# A ranked series of nanobody variants against an RNA helicase

Target, an ATP-dependent RNA helicase from Gammaproteobacteria (possibly a single domain): MRPARQPLLPLAAEMATLCIDGGKKAKMRPGDILGALTGDIGLDGADIGKINVHPMHVYVAVRQAVAQKACKQLQNGKIKGKSCRVRLLK

Starting nanobody: QVQLVESGGALVQPGGSLRLSCAASGRTDSIVLVRWYRQAPGKEREWVAYINLLNGRTLYEDSVKGRFTISRDDARNTVYLQMNSLKPEDTAVYYCAALALEDNIARGYWGQGTQVTVSS

Here is the predicted structure of the unmutated complex.
């Protein structure tokens, strides 16, 4: 077992941003986003940063290491019972 | 802002039952979900059970389905794991973990763990 380039204590993880169509107009709350990411997708709290809900979009920070997986799995899943367009921002 | 204390771990015989408790204190109204994890000696920590406190949804790891039940008592700020039909492979330290929203930031909190030993 070899830690990559990390010291024994964890460093702050690099974060990426997911953009989820919907937002306040789709009645999405931060807890709904957190529930979707932790339930079927199985992310830990350490994988998830700030959740910003705007009228038509939600932006959520996730660890870079899980960002592609989270994006793909959210695209194939549902939030509040509805399929949502999701993209990973550069 | 949140403290979690597990209790209820014990030595039991195969086929027996235990109920674990995860008591929360502090800013308990900010907790969105709770998970139970377990870690057996020489193994990686693994997810066991999940409850979403906003909508009541529960999920279970396949090897515990039908035997373990996660539940909550809001009046006591406590989440339980009822473990029935225990097997030697269930032997592990069991941890509860809470995920809270504080200023729209997810914060994770862990308990100290409680030992469950299933042995003749």
């Amino acid at each position: 077992m070899r830690p990559a380039r990390q010291p024994l204590l964890p460093l702050a993880a690099e974060m990426a941003t997911l953009c989820i169509d919907g937002g306040k107009k789709a009645k999405m709350r931060p807890g709904d986003i957190l529930g979707a990411l932790t339930g079927d997708i199985g992310l830990d709290g350490a994988d998830i940063g700030k959740i910003n809900v705007h009228p038509m979009h939600v932006y959520v920070a996730v660890r870079q290491a899980v960002a592609q997986k989270a994006c793909k799995q959210l695209q194939n899943g549902k939030i509040k019972g509805k399929s949502c367009r999701v993209r990973l921002l550069k | 802002q949140v403290q979690l204390v597990e209790s209820g771990g014990a030595l039991v015989q195969p086929g027996g039952s235990l109920r674990l408790s995860c008591a929360a204190s502090g800013r308990t109204d900010s907790i969105v979900l709770v998970r139970w994890y377990r870690q057996a000696p020489g193994k990686e920590r693994e997810w066991v059970a999940y409850i979403n406190l906003l909508n009541g949804r529960t999920l279970y790891e396949d090897s515990v389905k039908g035997r373990f039940t996660i539940s909550r008592d809001d009046a006591r700020n406590t989440v339980y794991l009822q473990m029935n039909s225990l097997k030697p492979e269930d032997t592990a330290v069991y941890y509860c973990a809470a995920l809270a929203l504080e200023d729209n930031i997810a914060r994770g909190y862990w308990g100290q763990g409680t030992q469950v030993t299933v042995s003749s």

The site covered target residues R29 to I51, including a helical face bearing L34 and T38, the acidic loop residues D40 and D44, and a strand from G49 to I51. Numbering is sequential along each chain and follows no antibody scheme. All structures and outcomes here were computed, not measured. Each round mutated the template, meaning the best design up to that point.

## Round 1: I105Y

Binder I105, in CDR3, rested against target K50. The I105Y variant was predicted to bind far better and became the template. Tyrosine touched the same lysine, so the contacts alone did not explain the gain.

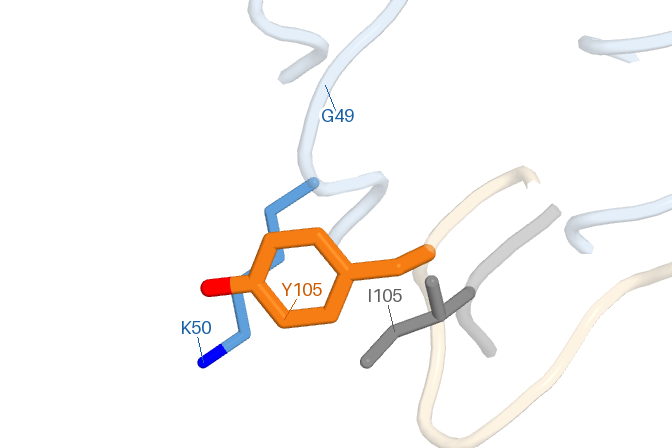
I105Y beside target G49 and K50, with the old side chain in gray, the new one in orange and target residues in blue. Only one of the repeated predictions is pictured each time, with dashes for its possible hydrogen bonds; only those that persist from model to model count as bonds in the text.

## Round 2: L99T

Binder L99, in CDR3, lay against target L34 and G45. L99T strongly destabilized the modelled complex and was dropped. Threonine retained L34 but no longer reached G45, suggesting that this template relied on leucine to cover that patch.

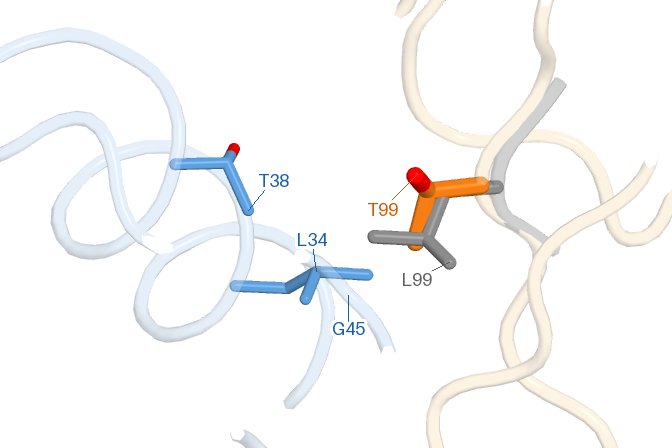
L99T with target L34, T38 and G45.

## Round 3: L101I

Binder L101, in CDR3, touched target P30 and L34. Following L101I, predicted binding was severely impaired, and the template stayed. Isoleucine kept both partners and binder Y105 reached target G49, but binder Y50 lost its hydrogen bond to target T38. Branching nearer the backbone may have disturbed the fit.

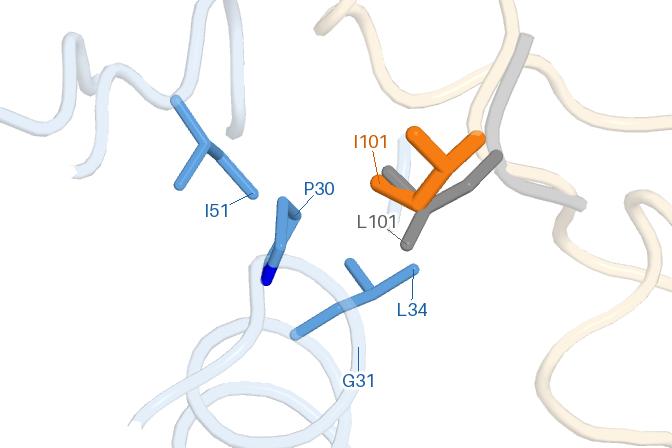
L101I among target P30, G31, L34 and I51.

## Round 4: G108Q

Binder G108, in CDR3, had no consistent target contact. The computed consequence of G108Q was a large loss in binding, so glycine remained. The variant could not be placed reliably on the target. Glycine may have allowed a loop shape that glutamine could not adopt.

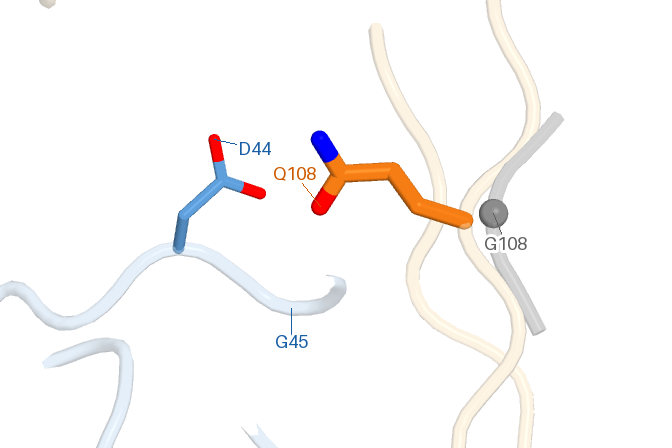
G108Q with target D44 and G45.

## Round 5: Y109F

Binder Y109, at the end of CDR3, also lacked a lasting contact. Against the template, Y109F was predicted to be about equivalent and was not adopted. Phenylalanine did not engage the target either, so the hydroxyl seemed dispensable.

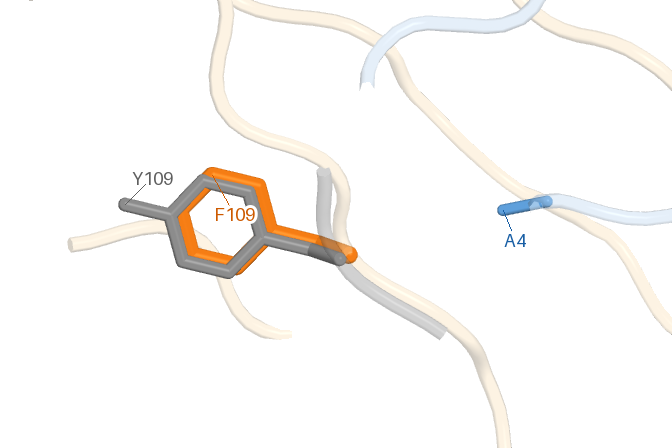
Y109F with target A4.

## Round 6: N104T

Binder N104, in CDR3, shared a backbone-to-backbone hydrogen bond with target I51. N104T was expected to make the binder far weaker than the template and was discarded. No dependable binding arrangement emerged. Although that bond used main-chain atoms, asparagine's side chain may have helped position them.

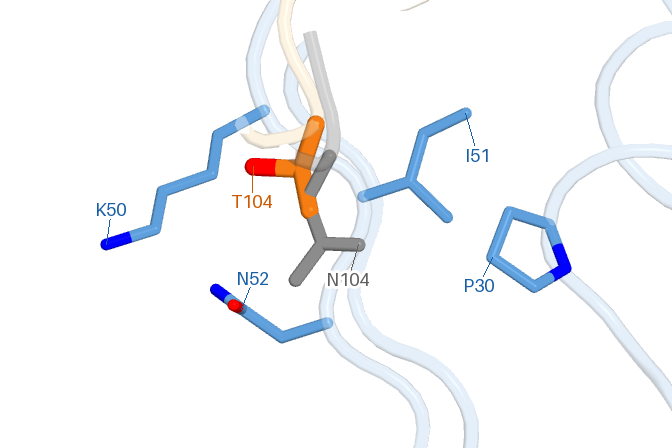
N104T with target P30, K50, I51 and N52.

## Round 7: N104D

Binder N104, paired with the backbone of target I51, was next changed to aspartate. The N104D variant was predicted to bind far worse, and asparagine stayed. Its placement was again uncertain. Aspartate nearly matches asparagine in shape, so both substitutions pointed to a possible need for the neutral amide.

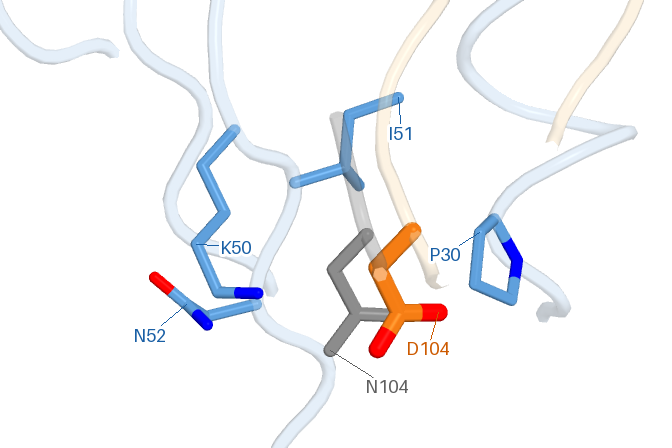
N104D with target P30, K50, I51 and N52.

## Round 8: A106P

Binder A106, in CDR3, touched target L34. A106P stabilized the modelled complex and joined I105Y in the template. Proline kept L34 and reached target I48 and G49, while binder Y50 gained a hydrogen bond to the backbone of target G39. The ring probably filled space between helix and strand, and may have stiffened the loop.

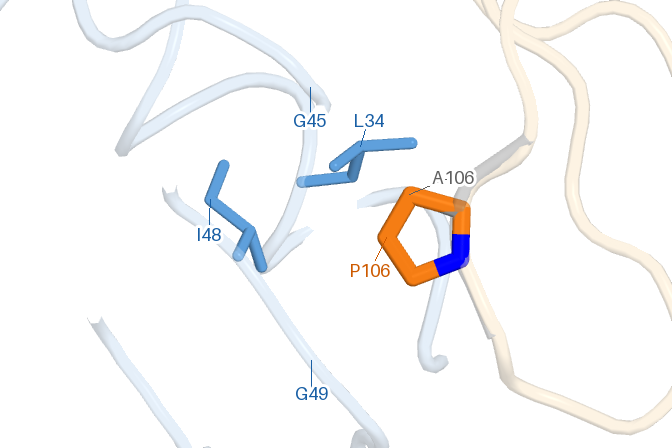
A106P among target L34, G45, I48 and G49.

## Round 9: Y50A

Binder Y50, in CDR2, lay over target T38 and G39, hydrogen bonding to T38 and the backbones of G35 and G39. After Y50A, computed binding fell sharply, and tyrosine was retained.

Alanine made no stable contact, and the binder shifted. Despite new packing elsewhere, binder R35 lost its salt bridge to target D44, and binder L59 left target G39. Tyrosine appeared to anchor the binder where glycines left the target backbone accessible.

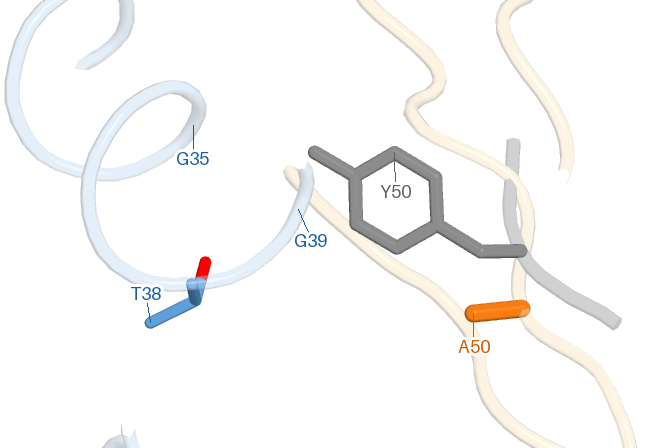
Y50A with target G35, T38 and G39.

## Round 10: N52R

Binder N52, in CDR2, only grazed target G35. N52R brought a large predicted loss in complex formation and was set aside.

Arginine contacted target G35, hydrogen bonded to the backbone of D32 and formed a salt bridge with D40. Binder L99 and N104 also gained contacts. However, binder R35 lost its bonds to target L43 and D44, and binder Y50 its bond to target T38. Accommodating the long side chain apparently cost more than its interactions returned.

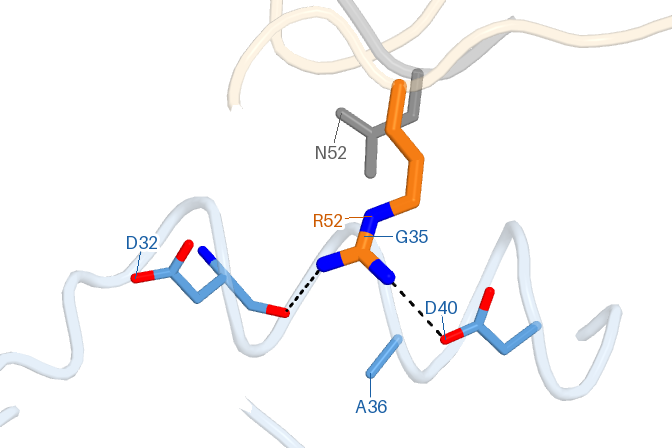
N52R with target D32, G35, A36 and D40.

## Round 11: R35L

Binder R35, in CDR1, formed a salt bridge with target D44 and hydrogen bonds to the backbones of T38 and L43. R35L ranked far below the template in predicted binding and was rejected.

Leucine found no lasting partner, and the binder moved. Binder Y50 traded its bonds to target G35 and T38 for one to D40, and binder L33 slid from target T38 to G35. Arginine's reach and polar bonds probably held this face in register.

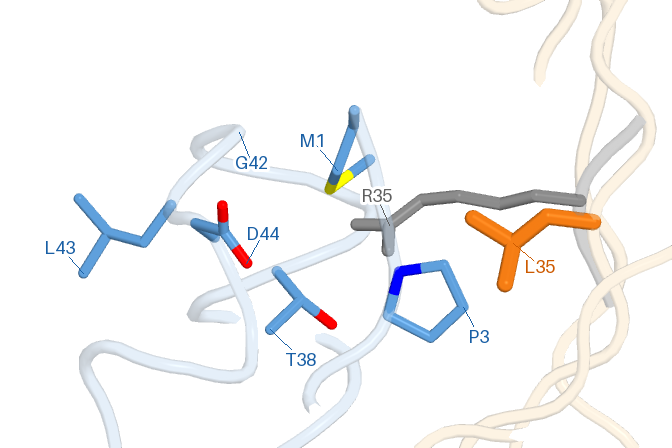
R35L with target residues including T38, G42, L43 and D44.

## Round 12: L99T

Binder L99 still touched target L34 and G45 when L99T was repeated on the current template. The variant was expected to bind about as well as the template, which kept leucine. Threonine again lost G45, while binder L33 gained contact with target L34. Only A106P distinguished this template from that of round 2, so proline's added packing may have made leucine less necessary.

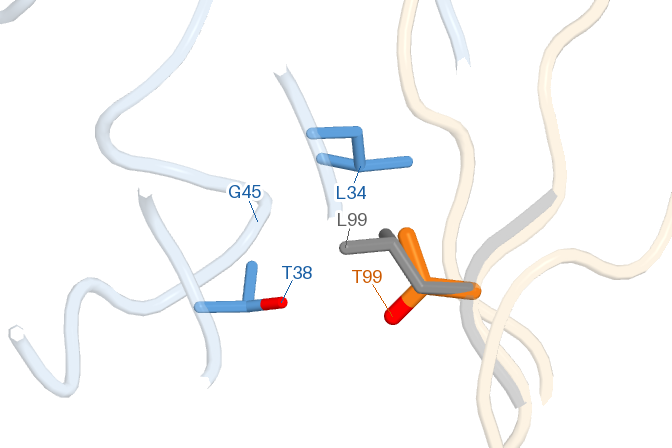
L99T beside target L34, T38 and G45.

## Round 13: Y105W

Binder Y105 lay along target G49 and K50. The Y105W variant was predicted to bind about equally, and tyrosine stayed. Tryptophan covered the same residues, its larger ring apparently adding nothing useful.

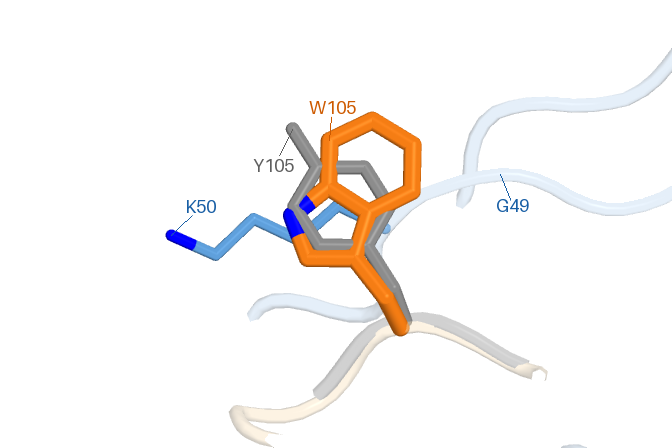
Y105W with target G49 and K50.

## Round 14: L54W

Binder L54, in CDR2, sat against target G31. L54W greatly destabilized the modelled complex and was not kept. Tryptophan retained G31 and also reached target R29. These contacts did not explain the loss, though the ring may have been too bulky for this end of the helix.

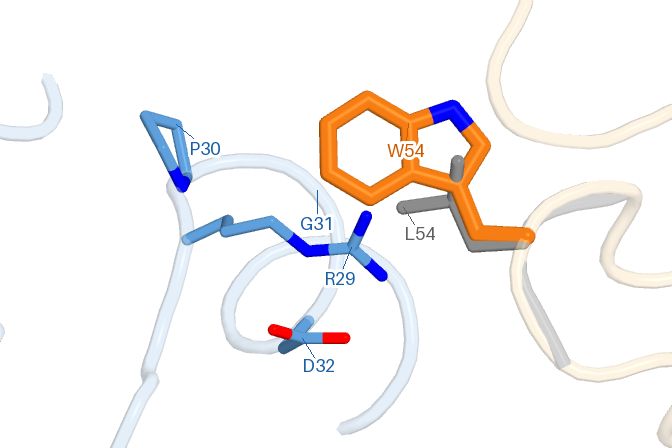
L54W with target R29, P30, G31 and D32, the old binder overlaid on the new pose.

## Round 15: L33P

Binder L33, in CDR1, touched target T38. Following L33P, the complex showed improved predicted binding, and the mutation entered the template. Proline contacted target L34 as well as T38. Its compact ring probably sat more snugly against the helix.

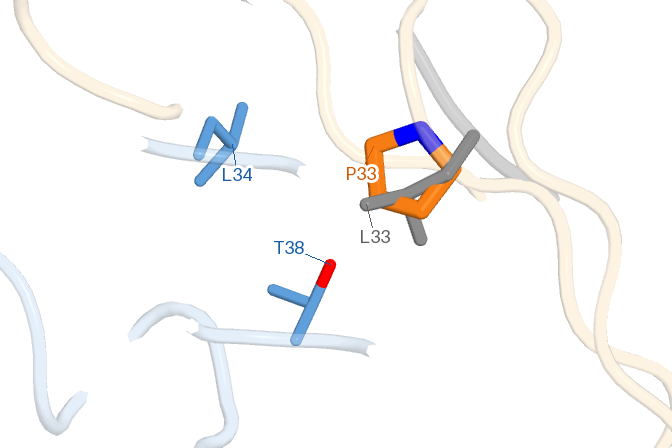
L33P with target L34 and T38.

## Round 16: Y105R

Binder Y105 still covered target G49 and K50. Y105R made little difference to computed binding and was not carried forward. Arginine lost G49 but lay against K50, bringing two positive charges together. Solvent exposure may have softened their repulsion.

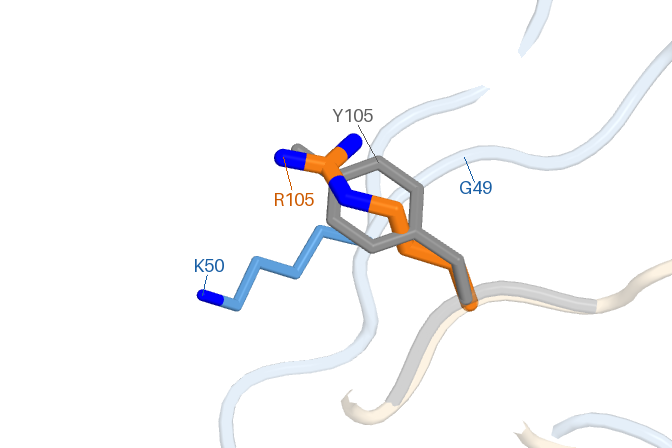
Y105R with target G49 and K50.

## Round 17: Y105T

Binder Y105, over target G49 and K50, was then shortened to threonine. Y105T was modelled as roughly equivalent to the template, which stayed unchanged. Threonine touched only G49, while binder D103 formed a salt bridge with target K50 that may have offset the lost packing.

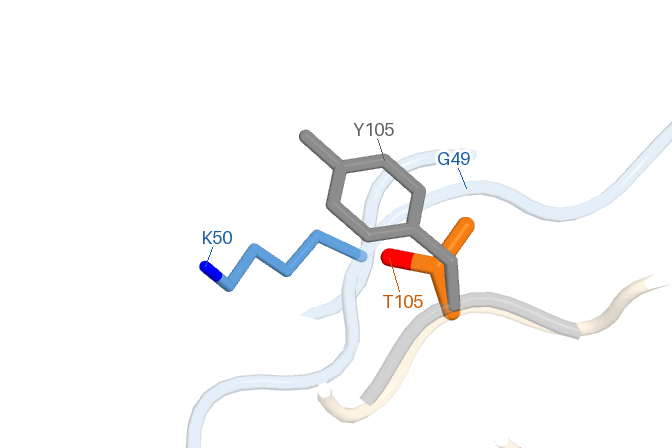
Y105T with target G49 and K50.

## Round 18: R107V

Binder R107, in CDR3, had no persistent target partner. R107V was expected to leave binding about as strong as the template's, and arginine remained. Valine also stayed unengaged, suggesting that neither charge nor length mattered much here.

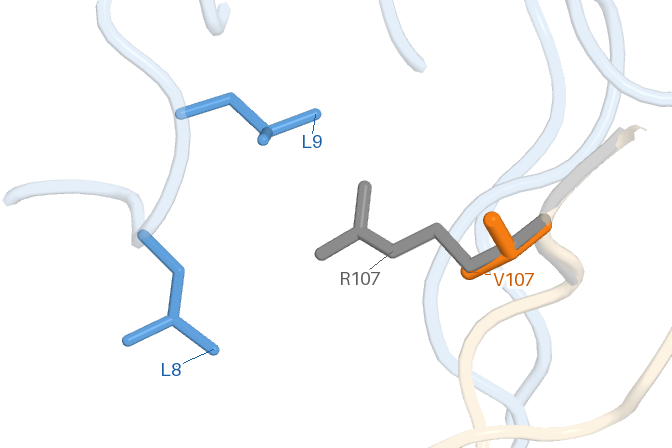
R107V with target L8 and L9.

## The final design and what the target favored

The best design combined L33P/I105Y/A106P. It was predicted to bind far better than the start, with a confidently modelled interface.

Final sequence: QVQLVESGGALVQPGGSLRLSCAASGRTDSIVPVRWYRQAPGKEREWVAYINLLNGRTLYEDSVKGRFTISRDDARNTVYLQMNSLKPEDTAVYYCAALALEDNYPRGYWGQGTQVTVSS

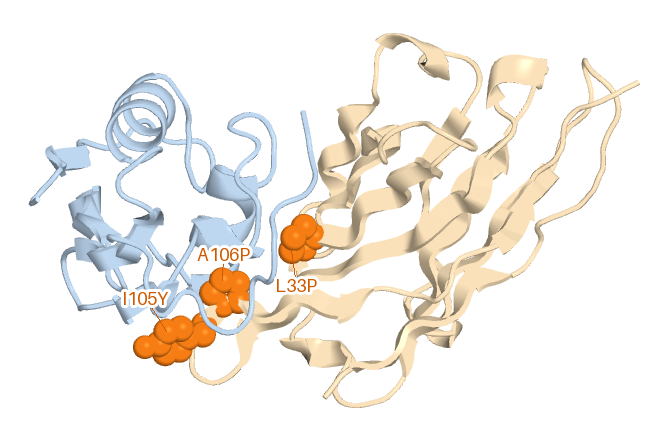
The whole final complex, with the target in pale blue, the binder in pale orange and side chains differing from the start as orange spheres.

The predictions favored two polar anchors on the binder: arginine at 35, reaching target D44 and nearby backbone, and tyrosine at 50, lying over target T38 and G39. Around target L34, they favored close nonpolar packing from prolines at binder 33 and 106 and from leucine rather than isoleucine at 101. Leucine was the safer choice at binder 99, where threonine was tolerated only with P106 present.

Along the target strand, the predictions preferred asparagine at binder 104. Tyrosine far outperformed isoleucine at binder 105, but tryptophan, arginine and threonine matched it in later templates, where an aromatic ring was evidently optional. Binder 107 and 109 each accepted the one substitution tried.

The predictions argued against bulky residues at binder 52 and 54 and against giving up glycine at 108. Added contacts were no guarantee of better predicted binding, particularly when they came at the expense of the bonds made by binder R35 and Y50.